# A minibinder at the strand edge of a DUF192 protein

The starting design is a 77-residue minibinder, mostly helical, that lays a short strand alongside a DUF192 domain-containing protein from Desulfallaceae.

Target: MKIYIGKRLIADQVFMADNLFTRLKGLLGKTCMEQGQAMVIKPCNSIHTCFMRFNIDVLFIGKNNEVVKVVRNMAPFRFAAAIKAKYVIELPANFGIKPGELVEVLRSD

Starting design: SLKDRLGAGHHNFDPKEIIEIAAEMHSLLAAFRNKGSKAAAKKLKKLIKKYLKSKSENVRRFADDMKVVLEYLEAQQ

Predicted complex (target, then binder):
């Protein structure tokens, strides 16, 4: 799987976390997210980082694949939510995506 | 062990639930930062007790997730 904003590739190692079990496997034992990695959590409109050991960027994605909210460099022991969000993308800290951008999550061939 | 869990907690609430839960969590996490784990644990116990009684499965699941956070906070004491 790959994630694009326009023609820009933002992740080429995408983990889908559509349940609790998959979520726990995605970041287990890590000290950071690596560049090129992303986690997609669907459905999701709320996140807490109480179990995290490192910072991440969090994108809240609306029904039209638009970024409706960004939490940059989200530290452990924080909470964030977006009423309009349908799903969340987690990225390496300080990735720099802005609200209003359109996201495409594509299968790799 | 539950203390070895890694990764973010992810939840999906109805819009009306988000406003209240966000306010409760922001208050709890502010107490953690300003007054330490004992103060945060006290607030979290009340939050868990309240949300375990919710008719919403998503809110009850969140309360269960918060039990793990409570264990972590109590271990810091």

Binder G9 and H11 pair through backbone hydrogen bonds with target N45, S46 and H48, while binder H10 hydrogen-bonds to target E90. The binder's first helix covers target F77, R78 and F79, and its third helix meets target H48, C50, F51 and F77. All structures and binding outcomes here are computed, and none has been checked by experiment.

## The helical face

Round 1 makes the replacement V68R in the third helix, where valine rests against target F51. Predicted binding suffers. Arginine finds no lasting partner, probably because a long, charged side chain is a poor substitute for a compact hydrophobic one beside this ring.

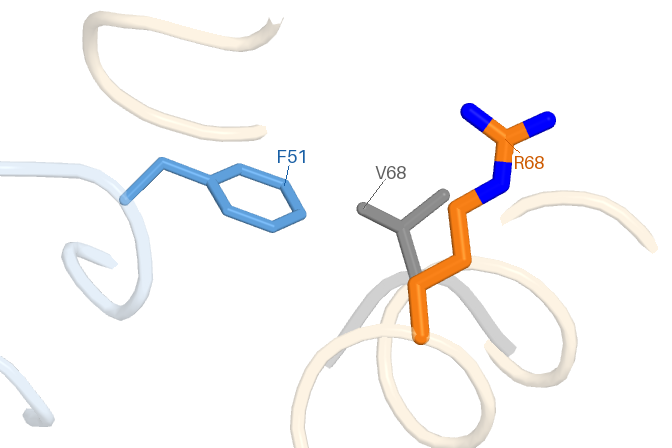
V68R beside target F51, with the old side chain in gray, the new one in orange and target residues in blue. The close-ups each come from a single predicted structure, whose polar contacts are dashed; a bond that most other predictions lack is treated as absent in the text.

Round 2 tries M66L, at a methionine that lies against target H48. The replacement leaves a weaker predicted binder. Leucine loses the contact, which suggests that the histidine is easier to reach with a longer, unbranched chain.

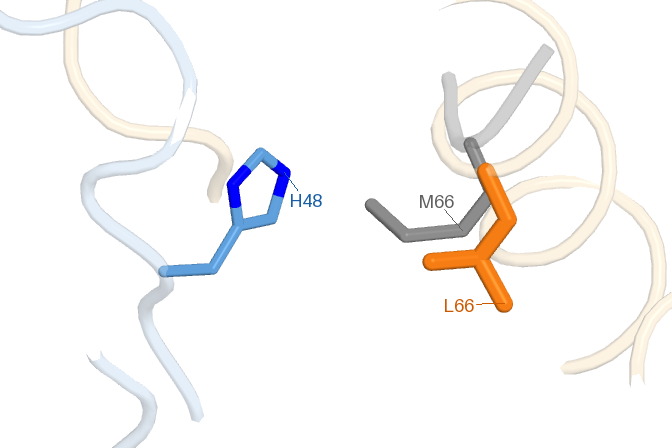
M66L with target H48.

Round 3 introduces L29Y in the first helix, where leucine touches target F77, R78 and F79. Benchmarked against the current lead, still the starting design, the variant ranks far lower for predicted binding. No reliable bound arrangement emerges. The larger ring may simply not fit, though there are no dependable contacts to confirm this.

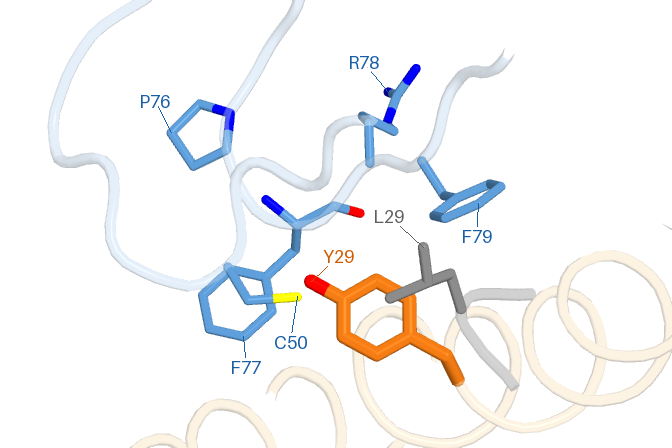
L29Y, overlaid on the earlier design's pose, with target C50, P76, F77, R78 and F79.

Round 4 combines F62L and L73V in the third helix, whose original side chains only graze target F79 and F77, respectively. Modelled binding suffers badly. V73 settles against target F77, but L62 holds no contact, the binder moves, and its N12 loses a hydrogen bond to the target N45 backbone. Shrinking both residues may change how the helix seats, but their effects cannot be separated.

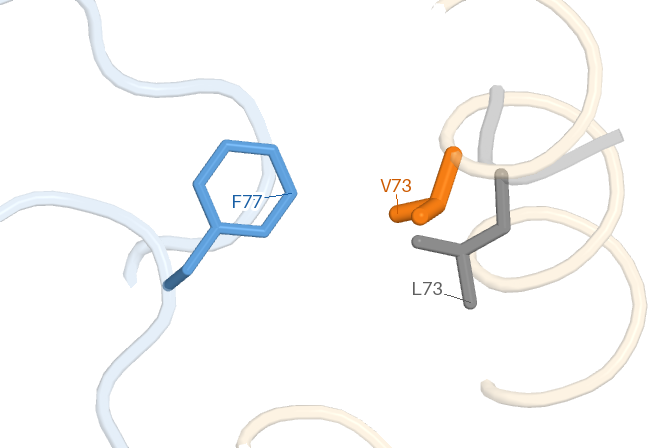
L73V with target F77.

Round 5 tests I21M, at a first-helix isoleucine that leans on target F79. The result is expected to be a weaker binder. Methionine does not keep the contact, perhaps because its flexible chain holds a packing surface less well than branched isoleucine.

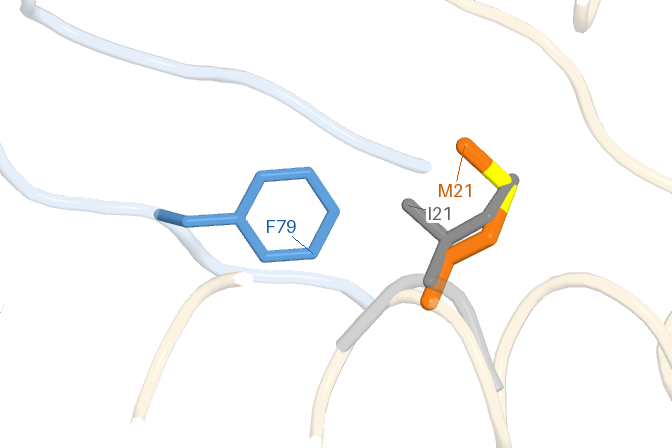
I21M with target F79.

Round 6 makes V69A, at a third-helix valine touching target C50 and F51. The variant ranks above the current lead for predicted binding, and V69A is carried forward. Alanine retains the contact with target C50, and its small size may let the helix sit more comfortably. Binder H11 also gains a backbone hydrogen bond to target S46, but that bond appears in rounds 1, 4 and 5 too, so it is unlikely to explain the gain alone.

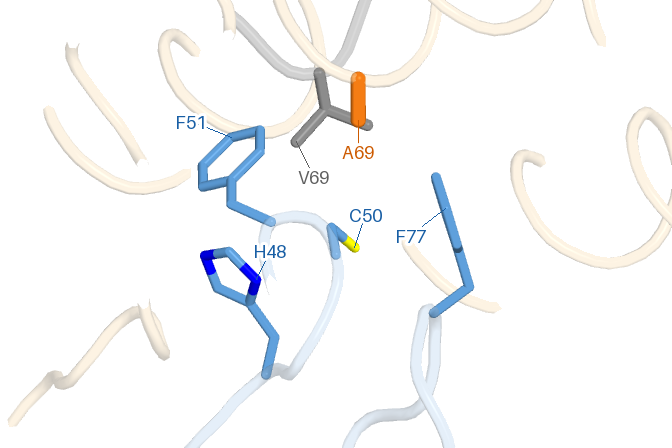
V69A with target H48, C50, F51 and F77.

## The paired strand and the nearby helices

Round 7 introduces H11F, at a residue whose backbone pairs with target N45 and S46. Predicted binding improves, and H11F joins V69A in the current lead. The pairing persists, and the new ring lies against target H48. Phenylalanine plausibly adds nonpolar packing at a position that previously contributed through its backbone.

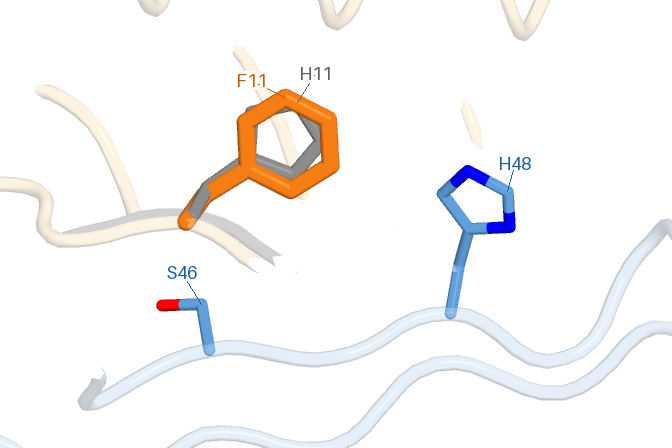
H11F with target S46 and H48.

Round 8 tests K16E, at a first-helix lysine with no persistent target contact. This leaves an about equally good binder in the prediction, and the replacement is not kept. Glutamate also stays clear of the target, which likely explains why reversing the charge matters so little.

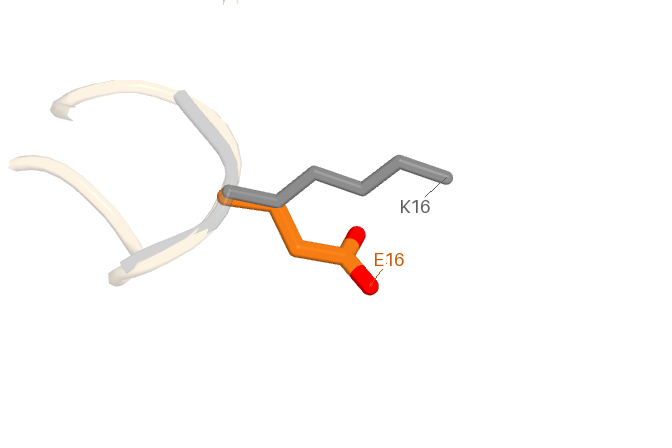
K16E, with no target residue near enough to draw.

Round 9 tries F62W; in the current lead, this phenylalanine lies against both target H48 and F79. The variant ranks lower for computed binding. Tryptophan touches the same residues, while binder I19 gains contacts around target A81 and I83 and binder P15 and I18 lose theirs. The extra bulk may nudge neighbouring packing, although the contacts give no clear cause.

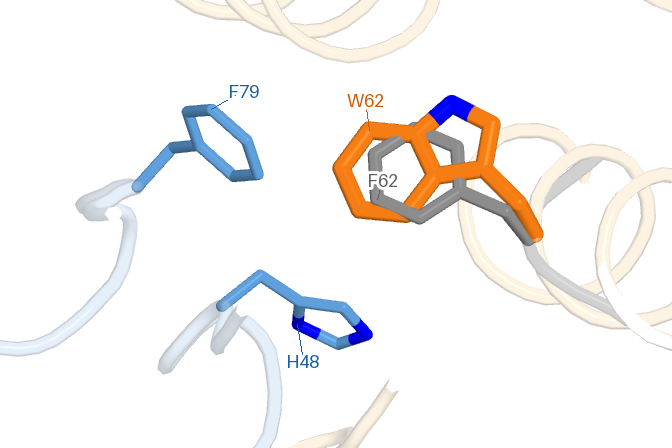
F62W with target H48 and F79.

Round 10 replaces the same ring between target H48 and F79 with arginine, F62R. Predicted binding suffers. R62 hydrogen-bonds to target S46 but gives up the ring's packing, and binder F11 loses touch with target H48. A polar bond apparently does not compensate for a well-fitted aromatic side chain here.

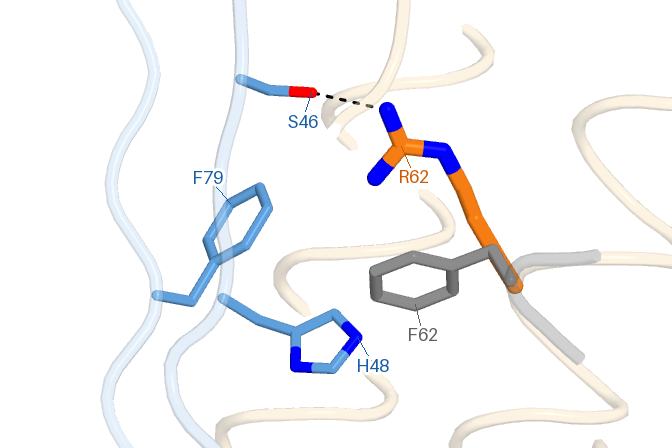
F62R with target S46, H48 and F79.

Round 11 makes H26Q in the first helix. In the current lead, this histidine hydrogen-bonds to the backbone of target F77 and rests on target R78 and F79. The replacement gives a weaker modelled binder. Glutamine keeps none of these contacts, the binder repositions, and its R33 and L73 leave target F77. Histidine probably suits the site because one rigid ring supplies both a hydrogen bond and a flat packing surface.

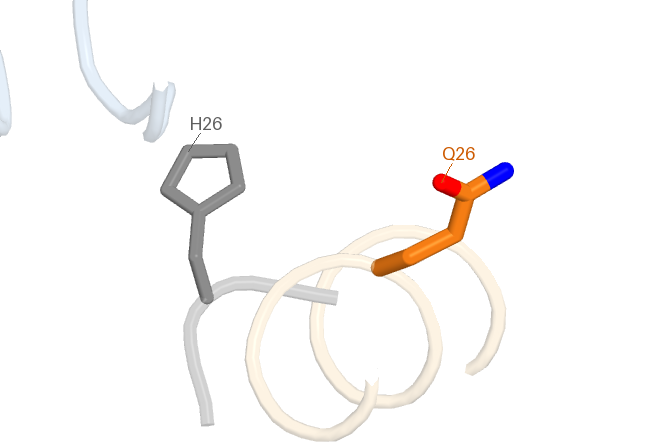
H26Q, with the old binder overlaid on the new pose and no target residue near enough to draw.

## The loops flanking the strand and the third helix

Round 12 pairs A8K with Y72E. The loop alanine nestles against target I47 and M52, and the third-helix tyrosine against target F77. Against the current lead, the variant ranks far lower for predicted binding. The binder sits differently, with K8 only brushing target H48 and E72 only brushing target F51. Both replacements put charge where there was hydrophobic packing, so either or both could be responsible.

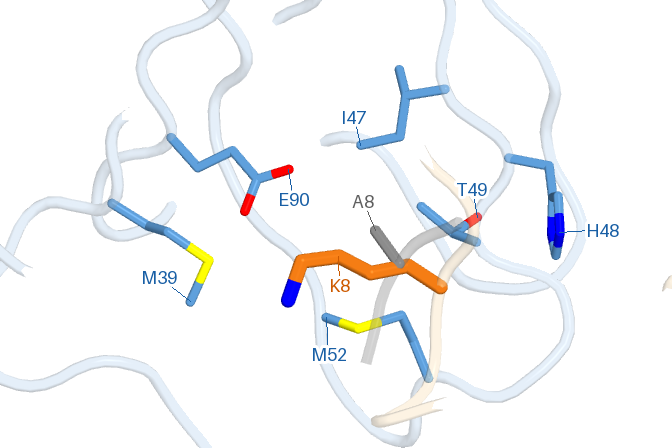
A8K with target M39, I47, H48, T49, M52 and E90.

Round 13 tests L6P, at a loop leucine that makes only glancing contact with target F51 and R53 in the current lead. Predicted binding is essentially unaffected, and the replacement is not kept. Proline skims target F51, binder G7 gains a backbone hydrogen bond with target M52, and binder A69 reaches target F51. The loop seems to tolerate the constraint without any net benefit.

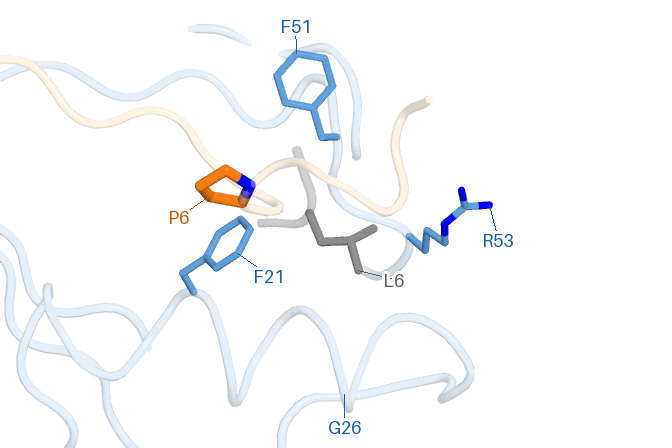
L6P with target F21, G26, F51 and R53.

Round 14 combines N12T with F62L. The asparagine sits against target P43 and C44, and the phenylalanine against target H48 and F79. The pair leaves a weaker predicted binder. T12 hydrogen-bonds to the backbone of target P43 and C44, but L62 again has no stable contact, and binder H26 loses its bond to target F77. Loss of the ring is a plausible cause, though neither replacement is tested alone.

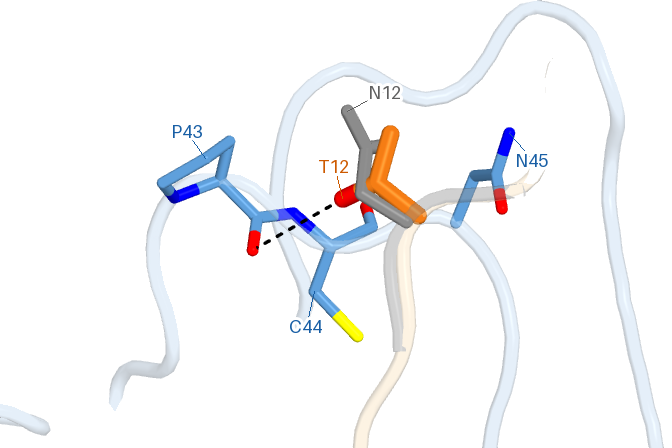
N12T with target P43, C44 and N45.

Round 15 makes F13Y, at a loop residue whose backbone hydrogen-bonds to target N45 and which rests on target S46. The variant ranks far below the current lead for computed binding. Tyrosine preserves both interactions, so the contacts do not explain so large a drop. One possibility is that the added hydroxyl lacks room or a partner.

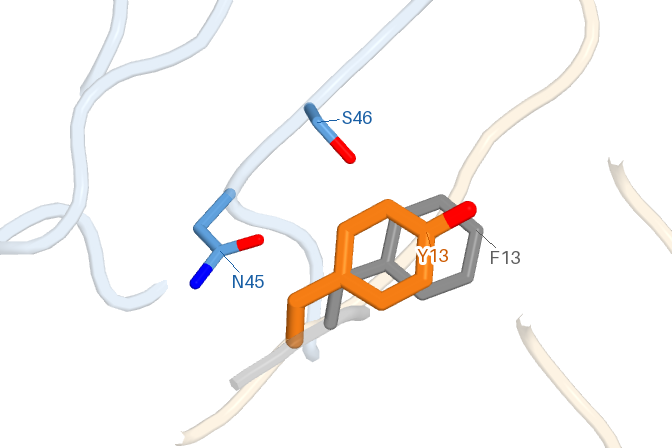
F13Y with target N45 and S46.

Round 16 joins F62I with D65S in the third helix. The phenylalanine touches target H48 and F79, while the aspartate hydrogen-bonds to target H48 and lies against it and target F51. Predicted binding suffers severely. I62 makes no lasting contact, S65 scarcely reaches target H48, and the binder is displaced, with its R5 leaving target F51. Removing packing and a hydrogen bond from the same histidine is a likely cause, though the share of each replacement is unknown.

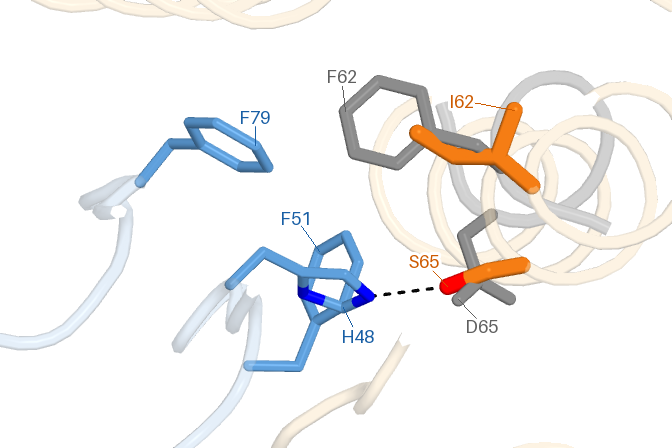
D65S and F62I with target H48, F51 and F79.

Round 17 combines L6K and P15S in the loops on either side of the strand. The leucine grazes target F51 and R53, and the proline rests on target I83. The result is a stronger predicted binder, and both replacements enter the current lead. K6 lightly touches target L28 and F51, and S15 only skims target I83. Binder I19 now covers target A81 and I83, binder I18 leaves target A81, and binder H26 adds packing with target F77. The first helix may be seating better, but the same I19 contacts appear in rounds 9, 14 and 15, and neither replacement can be credited alone.

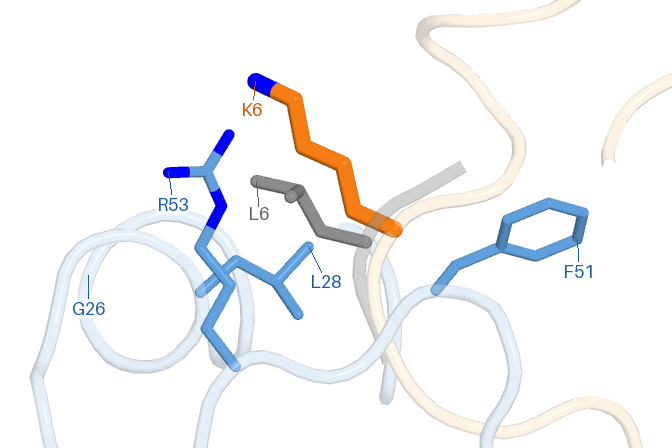
L6K with target G26, L28, F51 and R53.

Round 18 tries K6V, at the lysine that brushes target L28 and F51. The variant ranks about level with the current lead for predicted binding, so lysine stays. Valine makes fuller contact with target L28 to no evident advantage. Together with round 13, this suggests that position 6 is permissive.

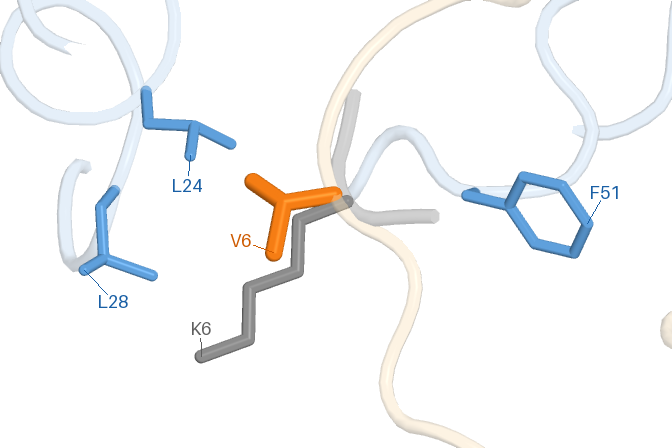
K6V with target L24, L28 and F51.

## The whole interface

The best design is the one from round 17, carrying L6K, H11F, P15S and V69A. It ranks far above the starting design for predicted binding, and its interface is modelled with confidence.

Final design: SLKDRKGAGHFNFDSKEIIEIAAEMHSLLAAFRNKGSKAAAKKLKKLIKKYLKSKSENVRRFADDMKVALEYLEAQQ

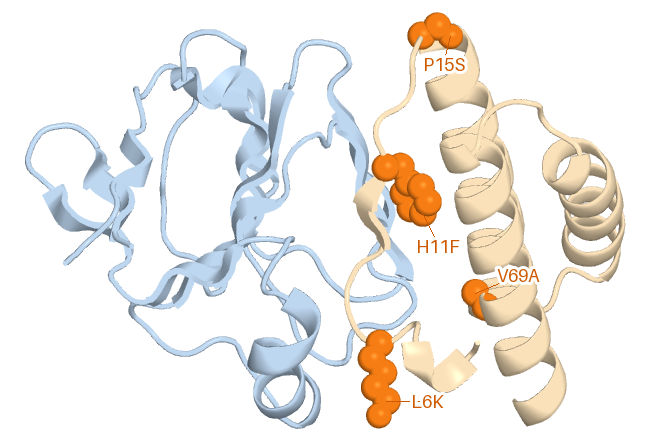
The final complex, with the target in pale blue, the binder in pale orange and side chains that differ from the start as orange spheres.

The predictions favor a binder that pairs a short strand with target N45, S46 and H48 and surrounds that histidine with close-fitting side chains. On the binder, these are phenylalanine at 11 and 62, methionine at 66 and a hydrogen-bonding aspartate at 65, although the aspartate is never varied alone. Binder H10 keeps its bond to target E90 in the final design, but its importance is untested.

Beside target C50 and F51, the models prefer compact hydrophobic residues, with valine at binder position 68 and alanine at 69. Along target F77 to F79, they favor binder H26 and the retention of I21 and L29, even though these last two are not among the final design's main contacts. Binder A8 and Y72 supply further hydrophobic packing, while positions 6 and 16 tolerate the variation tried.

The predictions argue against a charged side chain at binder position 62 or 68, against charging 8 and 72 together, and against tyrosine at 13 or 29. They also disfavor enlarging the ring at 62, and every variant that removes it ranks lower. Across this surface, fit appears to matter more than added bulk or an extra hydrogen bond.